This site poses a problem of mixed chemistry: its helices present charged side chains alongside aromatic and aliphatic ones, so a binder must cover greasy surface without stranding charges.

The target is a hemerythrin domain-containing protein from Simiduia: MSRCLAVTEFFVRDHDRLDCLLEAAYYADDIDRSQALFAAFRFGLERHMDWEEQLLFPLFEQKTGWIDVGPTAGMVAEHKQIRQLLAVMAQYDFPVHAPEAKKLQSILACHNSREERIVYPSIDDDCTEVEIKTLLAQLYDNLAVADDLYLVM

The starting design is a three-helix minibinder of 67 residues: SNLSPEERARIEFKAIANNFEFTAERLEFQGGDEELAERLRELVEKLREEITPEQTEEYFRLAARVN

Predicted structure:
Amino acid sequence: MSRCLAVTEFFVRDHDRLDCLLEAAYYADDIDRSQALFAAFRFGLERHMDWEEQLLFPLFEQKTGWIDVGPTAGMVAEHKQIRQLLAVMAQYDFPVHAPEAKKLQSILACHNSREERIVYPSIDDDCTEVEIKTLLAQLYDNLAVADDLYLVM
Amino acid sequence: SNLSPEERARIEFKAIANNFEFTAERLEFQGGDEELAERLRELVEKLREEITPEQTEEYFRLAARVN
């Protein structure tokens, strides 16, 4: 009867949270605030990608049998690109205004959309209730509250 | 490009509110401190309301104490 959307909701909410951090960094009008907000964004995004690479994508590949021909191999390659862009952007006084920022935002928009349409729903549809609860428990155990919090002022 | 200080604060508070909502959901999932989870949800609602510059400073102080 009921459809489980728990994995989709968790990861989409994290996408939305990270989008908000990036927006806040974009409009910051002093160097220290811009740097702090970007650092929080980068930490959160890299954690998000680590969750996917270590827990979510392997589960997707197990359930579908799709490894080299599925979406996750390309998504891991995009994660590598994203990490490289984040490292370069961090060197600027206003990272979200760096030349690389437009490319980062373009990759993320397409990348996140494909995860939300394909990978996250597939996990909710194809995994058992126990598997989903186990995954969520692992995610919440690893969630670091203080590192994402904006404390600049 | 030319946001007021109040508009910039609202963008930042939205980001902070979303982060605190994640924490509240974690506490609810783990069966943890229900009182803290409820306080966090109340703070999230306040951060999402239109607020003054004076309230901005107070809410940053409250957000720091919750973590």

All structures and outcomes here are computed, with candidates compared through modelled interfaces rather than measurements. Replacements are always in the binder, and each candidate is judged against the parent, the best design so far.

## Candidate 1

Problem: What do N18->A, N19->E and E25->D do in helix 1?

Solution: They are predicted to strengthen binding, and this becomes the parent. The binder shifts, and E19 turns a hydrogen bond with target R17 into a salt bridge, plausibly a better match for arginine, despite nearby target D147. A18 still touches target R17, and D25 keeps the salt bridge to target R13.

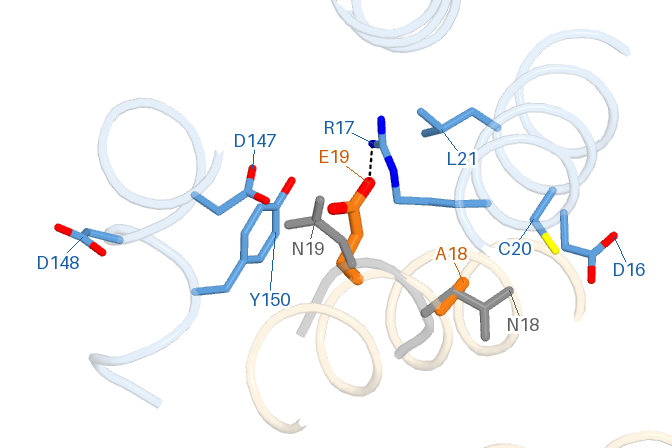
N19->E and N18->A near target R17, D147 and Y150, with old side chains gray, new ones orange and target residues blue. Only one of the repeated predictions is pictured each time, with dashes for its possible hydrogen bonds; the text counts only contacts that most of the models share.

## Candidate 2

Problem: How do E12->Q and A18->L fare in helix 1?

Solution: Predicted affinity is much lower. Q12 trades a salt bridge with target R33 for a hydrogen bond to the backbone of target V152. L18 spreads across target R13, D16 and R17, where its greasy bulk may fit poorly.

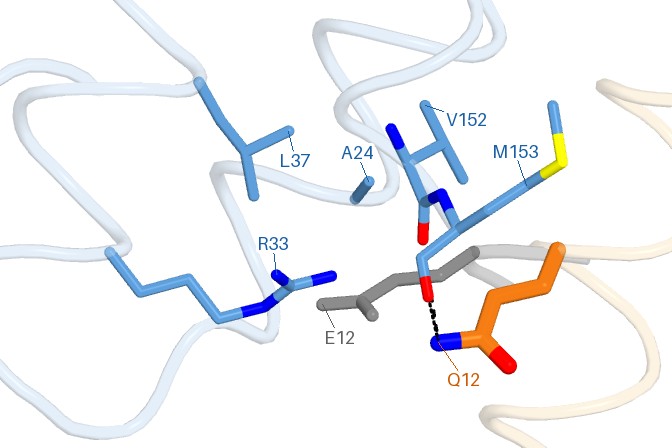
E12->Q near target R33, V152 and M153.

## Candidate 3

Problem: Do T23->A in helix 1 and D33->N in a loop matter?

Solution: The candidate is superior by the score and becomes the parent. Neither position holds a steady target contact before or after. The pose moves, but contacts do not explain the gain.

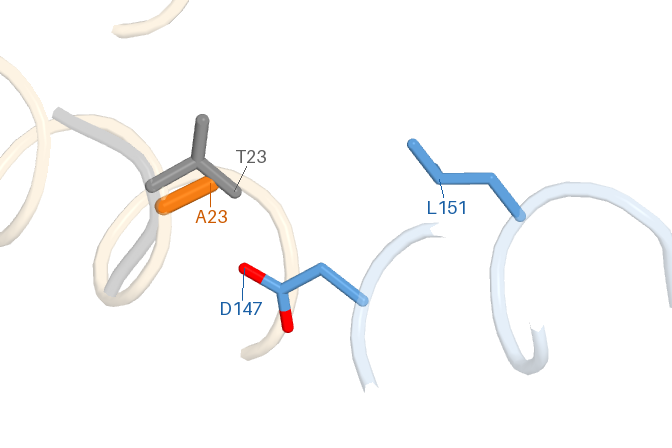
T23->A near target D147 and L151.

## Candidate 4

Problem: What follows from A18->E, E19->Q and D25->S in helix 1?

Solution: The calculation disfavors them. Q19 loses the salt bridge to target R17, and E18 touches that arginine without replacing the bridge. S25 reduces the pairing with target R13 to a hydrogen bond. These arginines seem to prefer well-placed acids.

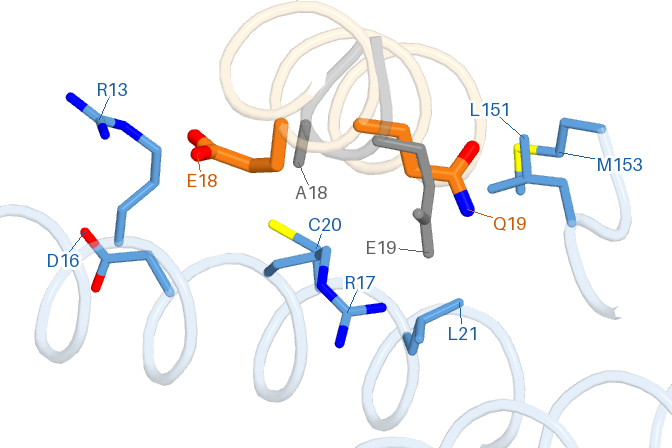
E19->Q and A18->E near target R13, D16 and R17.

## Candidate 5

Problem: What about A37->V in helix 2, T52->P in a loop, and T56->P and A64->D in helix 3?

Solution: By the model, this design is more likely to bind, and it becomes the parent. Only D64 gains a steady contact, hydrogen bonding with target Y150. As the pose shifts, binder A15 and I16 reach target V152 and M153, respectively. The prolines may stiffen the binder, but no replacement is tested alone.

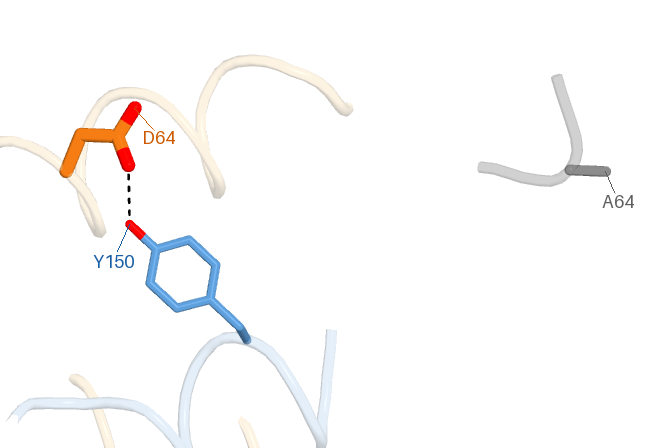
A64->D beside target Y150, with the old binder laid onto the new pose.

## Candidate 6

Problem: What happens with F13->Y in helix 1 and E50->G in a loop?

Solution: Predicted affinity is higher, making this the parent. Neither position steadily touches the target, so the effect is probably indirect. Elsewhere, binder A63 now meets target M153.

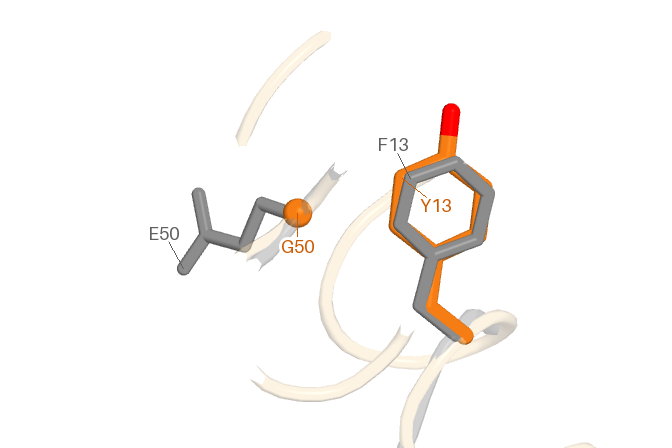
F13->Y and E50->G, with no target residue close enough to draw.

## Candidate 7

Problem: How does the binder take S1->R at its tip, with K14->I and R26->I in helix 1?

Solution: The set is predicted to weaken binding. I14 gives up the salt bridge to target E23, and R1 only grazes the target. I26 extends from target Y140 to L143 and V145, but the shifted binder loses contacts with target V152 and M153.

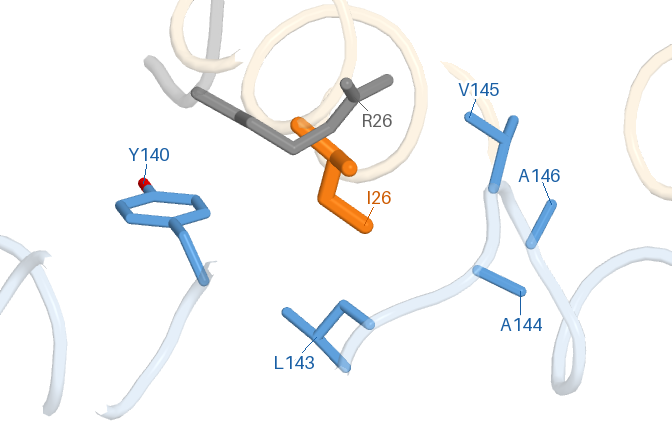
R26->I near target Y140, L143 and V145.

## Candidate 8

Problem: What do R8->G and F29->E do at opposite ends of helix 1?

Solution: The design is far less likely to bind, by the model, which cannot place it reliably. In the parent, R8 bonds to target D29 and the backbone of target Y27, while F29 covers target L136, A137 and Y140. Glycine offers no side chain, and glutamate presumably suits that hydrophobic patch poorly.

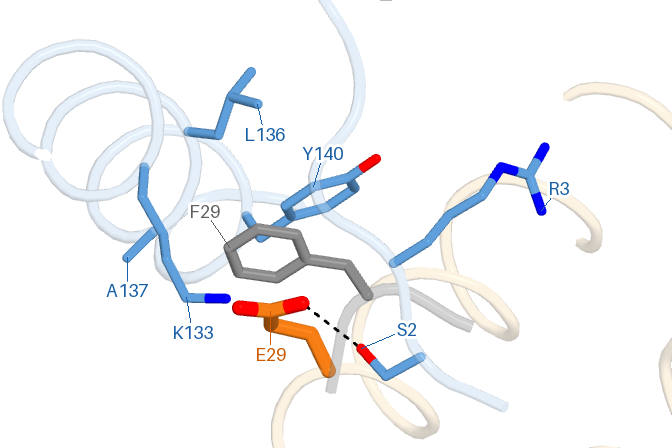
F29->E near target L136, A137 and Y140.

## Candidate 9

Problem: How do R8->N and I16->R in helix 1 combine with Y59->K in helix 3?

Solution: The result is inferior by the score. N8 lacks arginine's reach and charge, and only brushes target Y27. R16 leaves target V152 and M153, and K59 scarcely reaches M153, suggesting that these nonpolar residues want nonpolar partners.

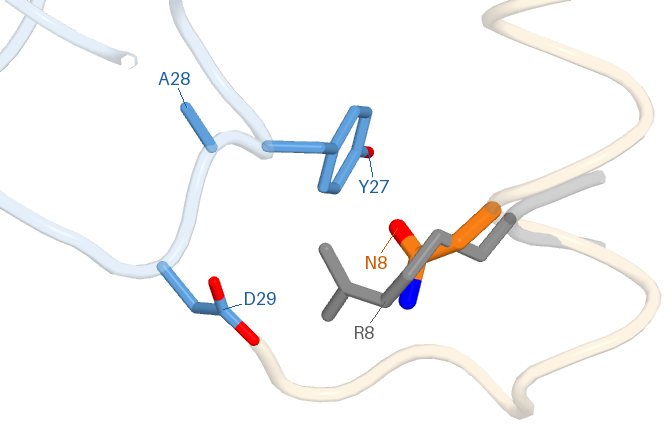
R8->N near target Y27, A28 and D29.

## Candidate 10

Problem: What comes of L3->V in the opening loop and D64->V in helix 3?

Solution: Predicted affinity falls. V3 still rests against target Y27, whereas V64 loses the hydrogen bonds to target Y150, the likelier cost.

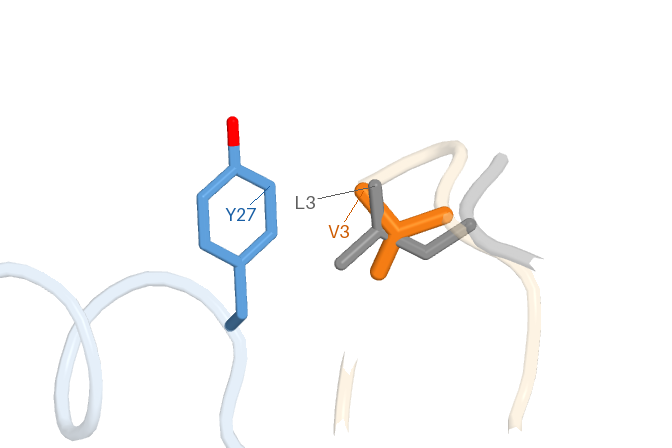
L3->V beside target Y27.

## Candidate 11

Problem: What is the effect of E21->L and F22->V, midway along helix 1?

Solution: Predicted binding is about unchanged, so the parent stays. L21 loses a salt bridge to target R13 but also removes a like charge near target D16, perhaps an even trade. The smaller V22 retains target R13 and L143 while releasing F10, D14 and R17.

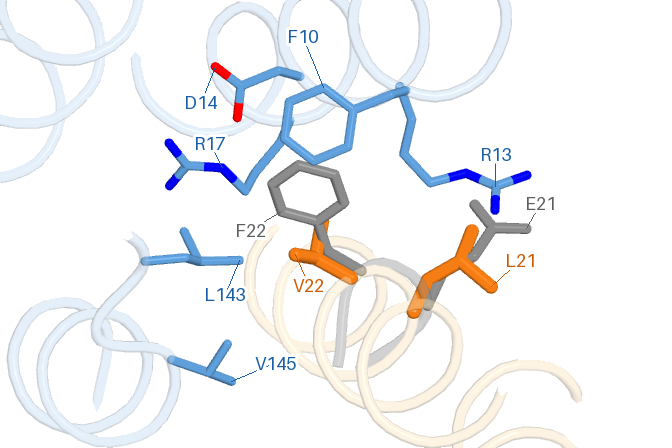
F22->V and E21->L near target F10, R13, R17 and L143.

## Candidate 12

Problem: How do S1->R at the tip, E21->Y and F29->M in helix 1, and F60->L in helix 3 perform?

Solution: The calculation strongly disfavors them. M29 keeps only target Y140, and L60 keeps target Y150 but loses M153. Y21 swaps its salt bridge with target R13 for a hydrogen bond, and R1 bonds to target H97. Lost hydrophobic coverage may outweigh these new bonds.

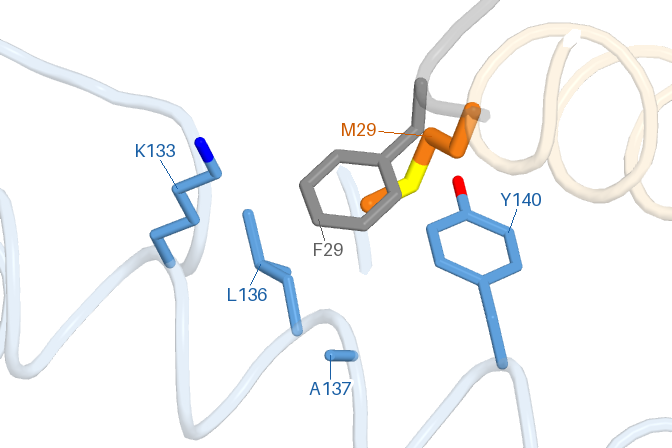
F29->M near target L136, A137 and Y140.

## Candidate 13

Problem: What happens when helix 1 receives E21->W and F29->V?

Solution: The pair is predicted to weaken binding greatly. W21 lies against target E9 and R13 without a salt bridge. V29, probably too short, loses its hold on target L136, A137 and Y140.

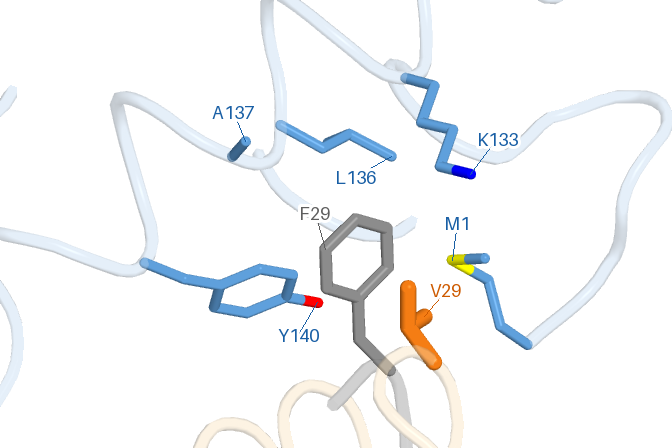
F29->V near target L136, A137 and Y140.

## Candidate 14

Problem: What do L3->E in the opening loop and F22->M in helix 1 change?

Solution: The score is essentially level, and the parent remains. E3 still touches target Y27. Flexible M22 preserves phenylalanine's contacts, including target F10 and L143, so a ring appears unnecessary here.

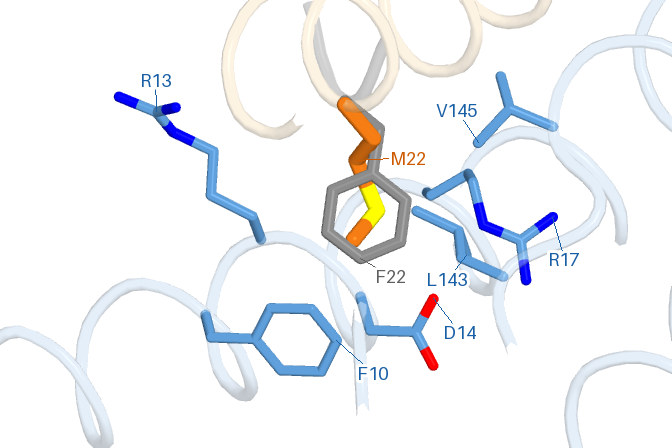
F22->M near target F10, R17 and L143.

## Candidate 15

Problem: How do R26->M in helix 1 and D64->S in helix 3 fare?

Solution: Predicted affinity drops sharply. M26 adds target L143 to its contact with target Y140, but S64, despite its hydroxyl, does not retain the bonds to target Y150. The binder shifts, and its R8 loses the salt bridge to target D29. Either replacement could be responsible.

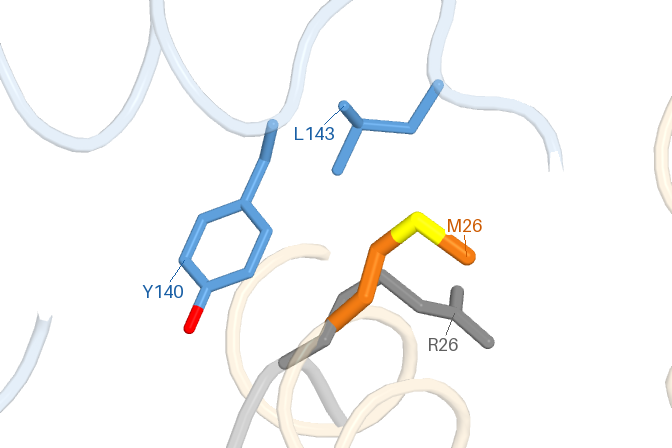
R26->M near target Y140 and L143.

## Candidate 16

Problem: What results from R8->K, A15->S and F29->L in helix 1, plus terminal N67->M?

Solution: This candidate is far inferior by the score. K8 keeps the charge but only skims target Y27 and D29. Polar S15 loses target V152, and neither L29 nor M67 makes steady contact. Similar chemistry apparently cannot substitute for shape at positions 8 and 29.

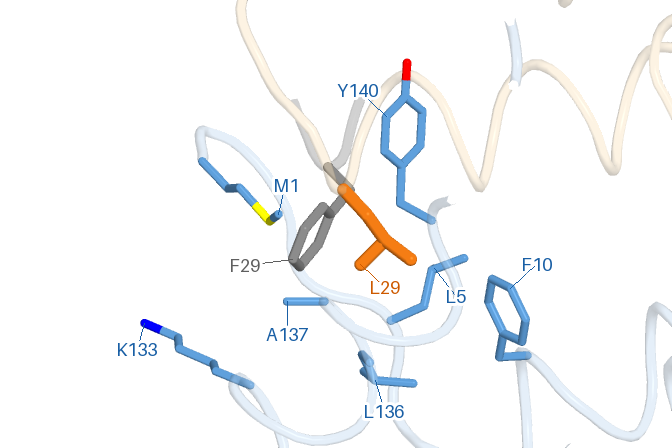
F29->L near target L136, A137 and Y140.

## What this target wants

The best design is candidate 6, which also carries the replacements from candidates 1, 3 and 5. Its predicted binding is far stronger than that of the starting design.

Its sequence is: SNLSPEERARIEYKAIAAEFEFAADRLEFQGGNEELVERLRELVEKLREGIPPEQPEEYFRLADRVN

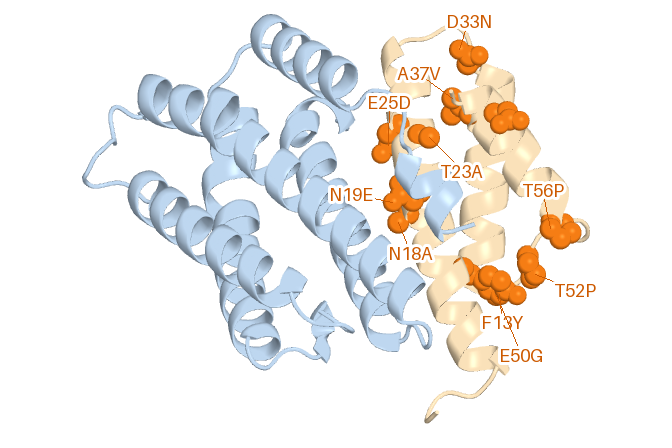
The final complex, with the target pale blue, the binder pale orange and side chains that differ from the start as orange spheres.

The predictions favor a first helix held at both ends, by R8 at target Y27 and D29 and by F29 on target L136, A137 and Y140. Between them, they favor acids at binder 19 and 25 for target R17 and R13, K14 for target E23, and small alanines at 15 and 18. Binder I16, Y59 and F60 supply hydrophobic cover around target V152 and M153, while D64 hydrogen bonds with target Y150. Binder positions 3 and 22 appear more tolerant.

The calculations argue against replacing R8, F29 or D64, exchanging R26 for a hydrophobic residue, neutralizing the acids at 19 and 25, or putting charges against the hydrophobic patches. Since every candidate combines replacements, these preferences for individual positions remain inferences.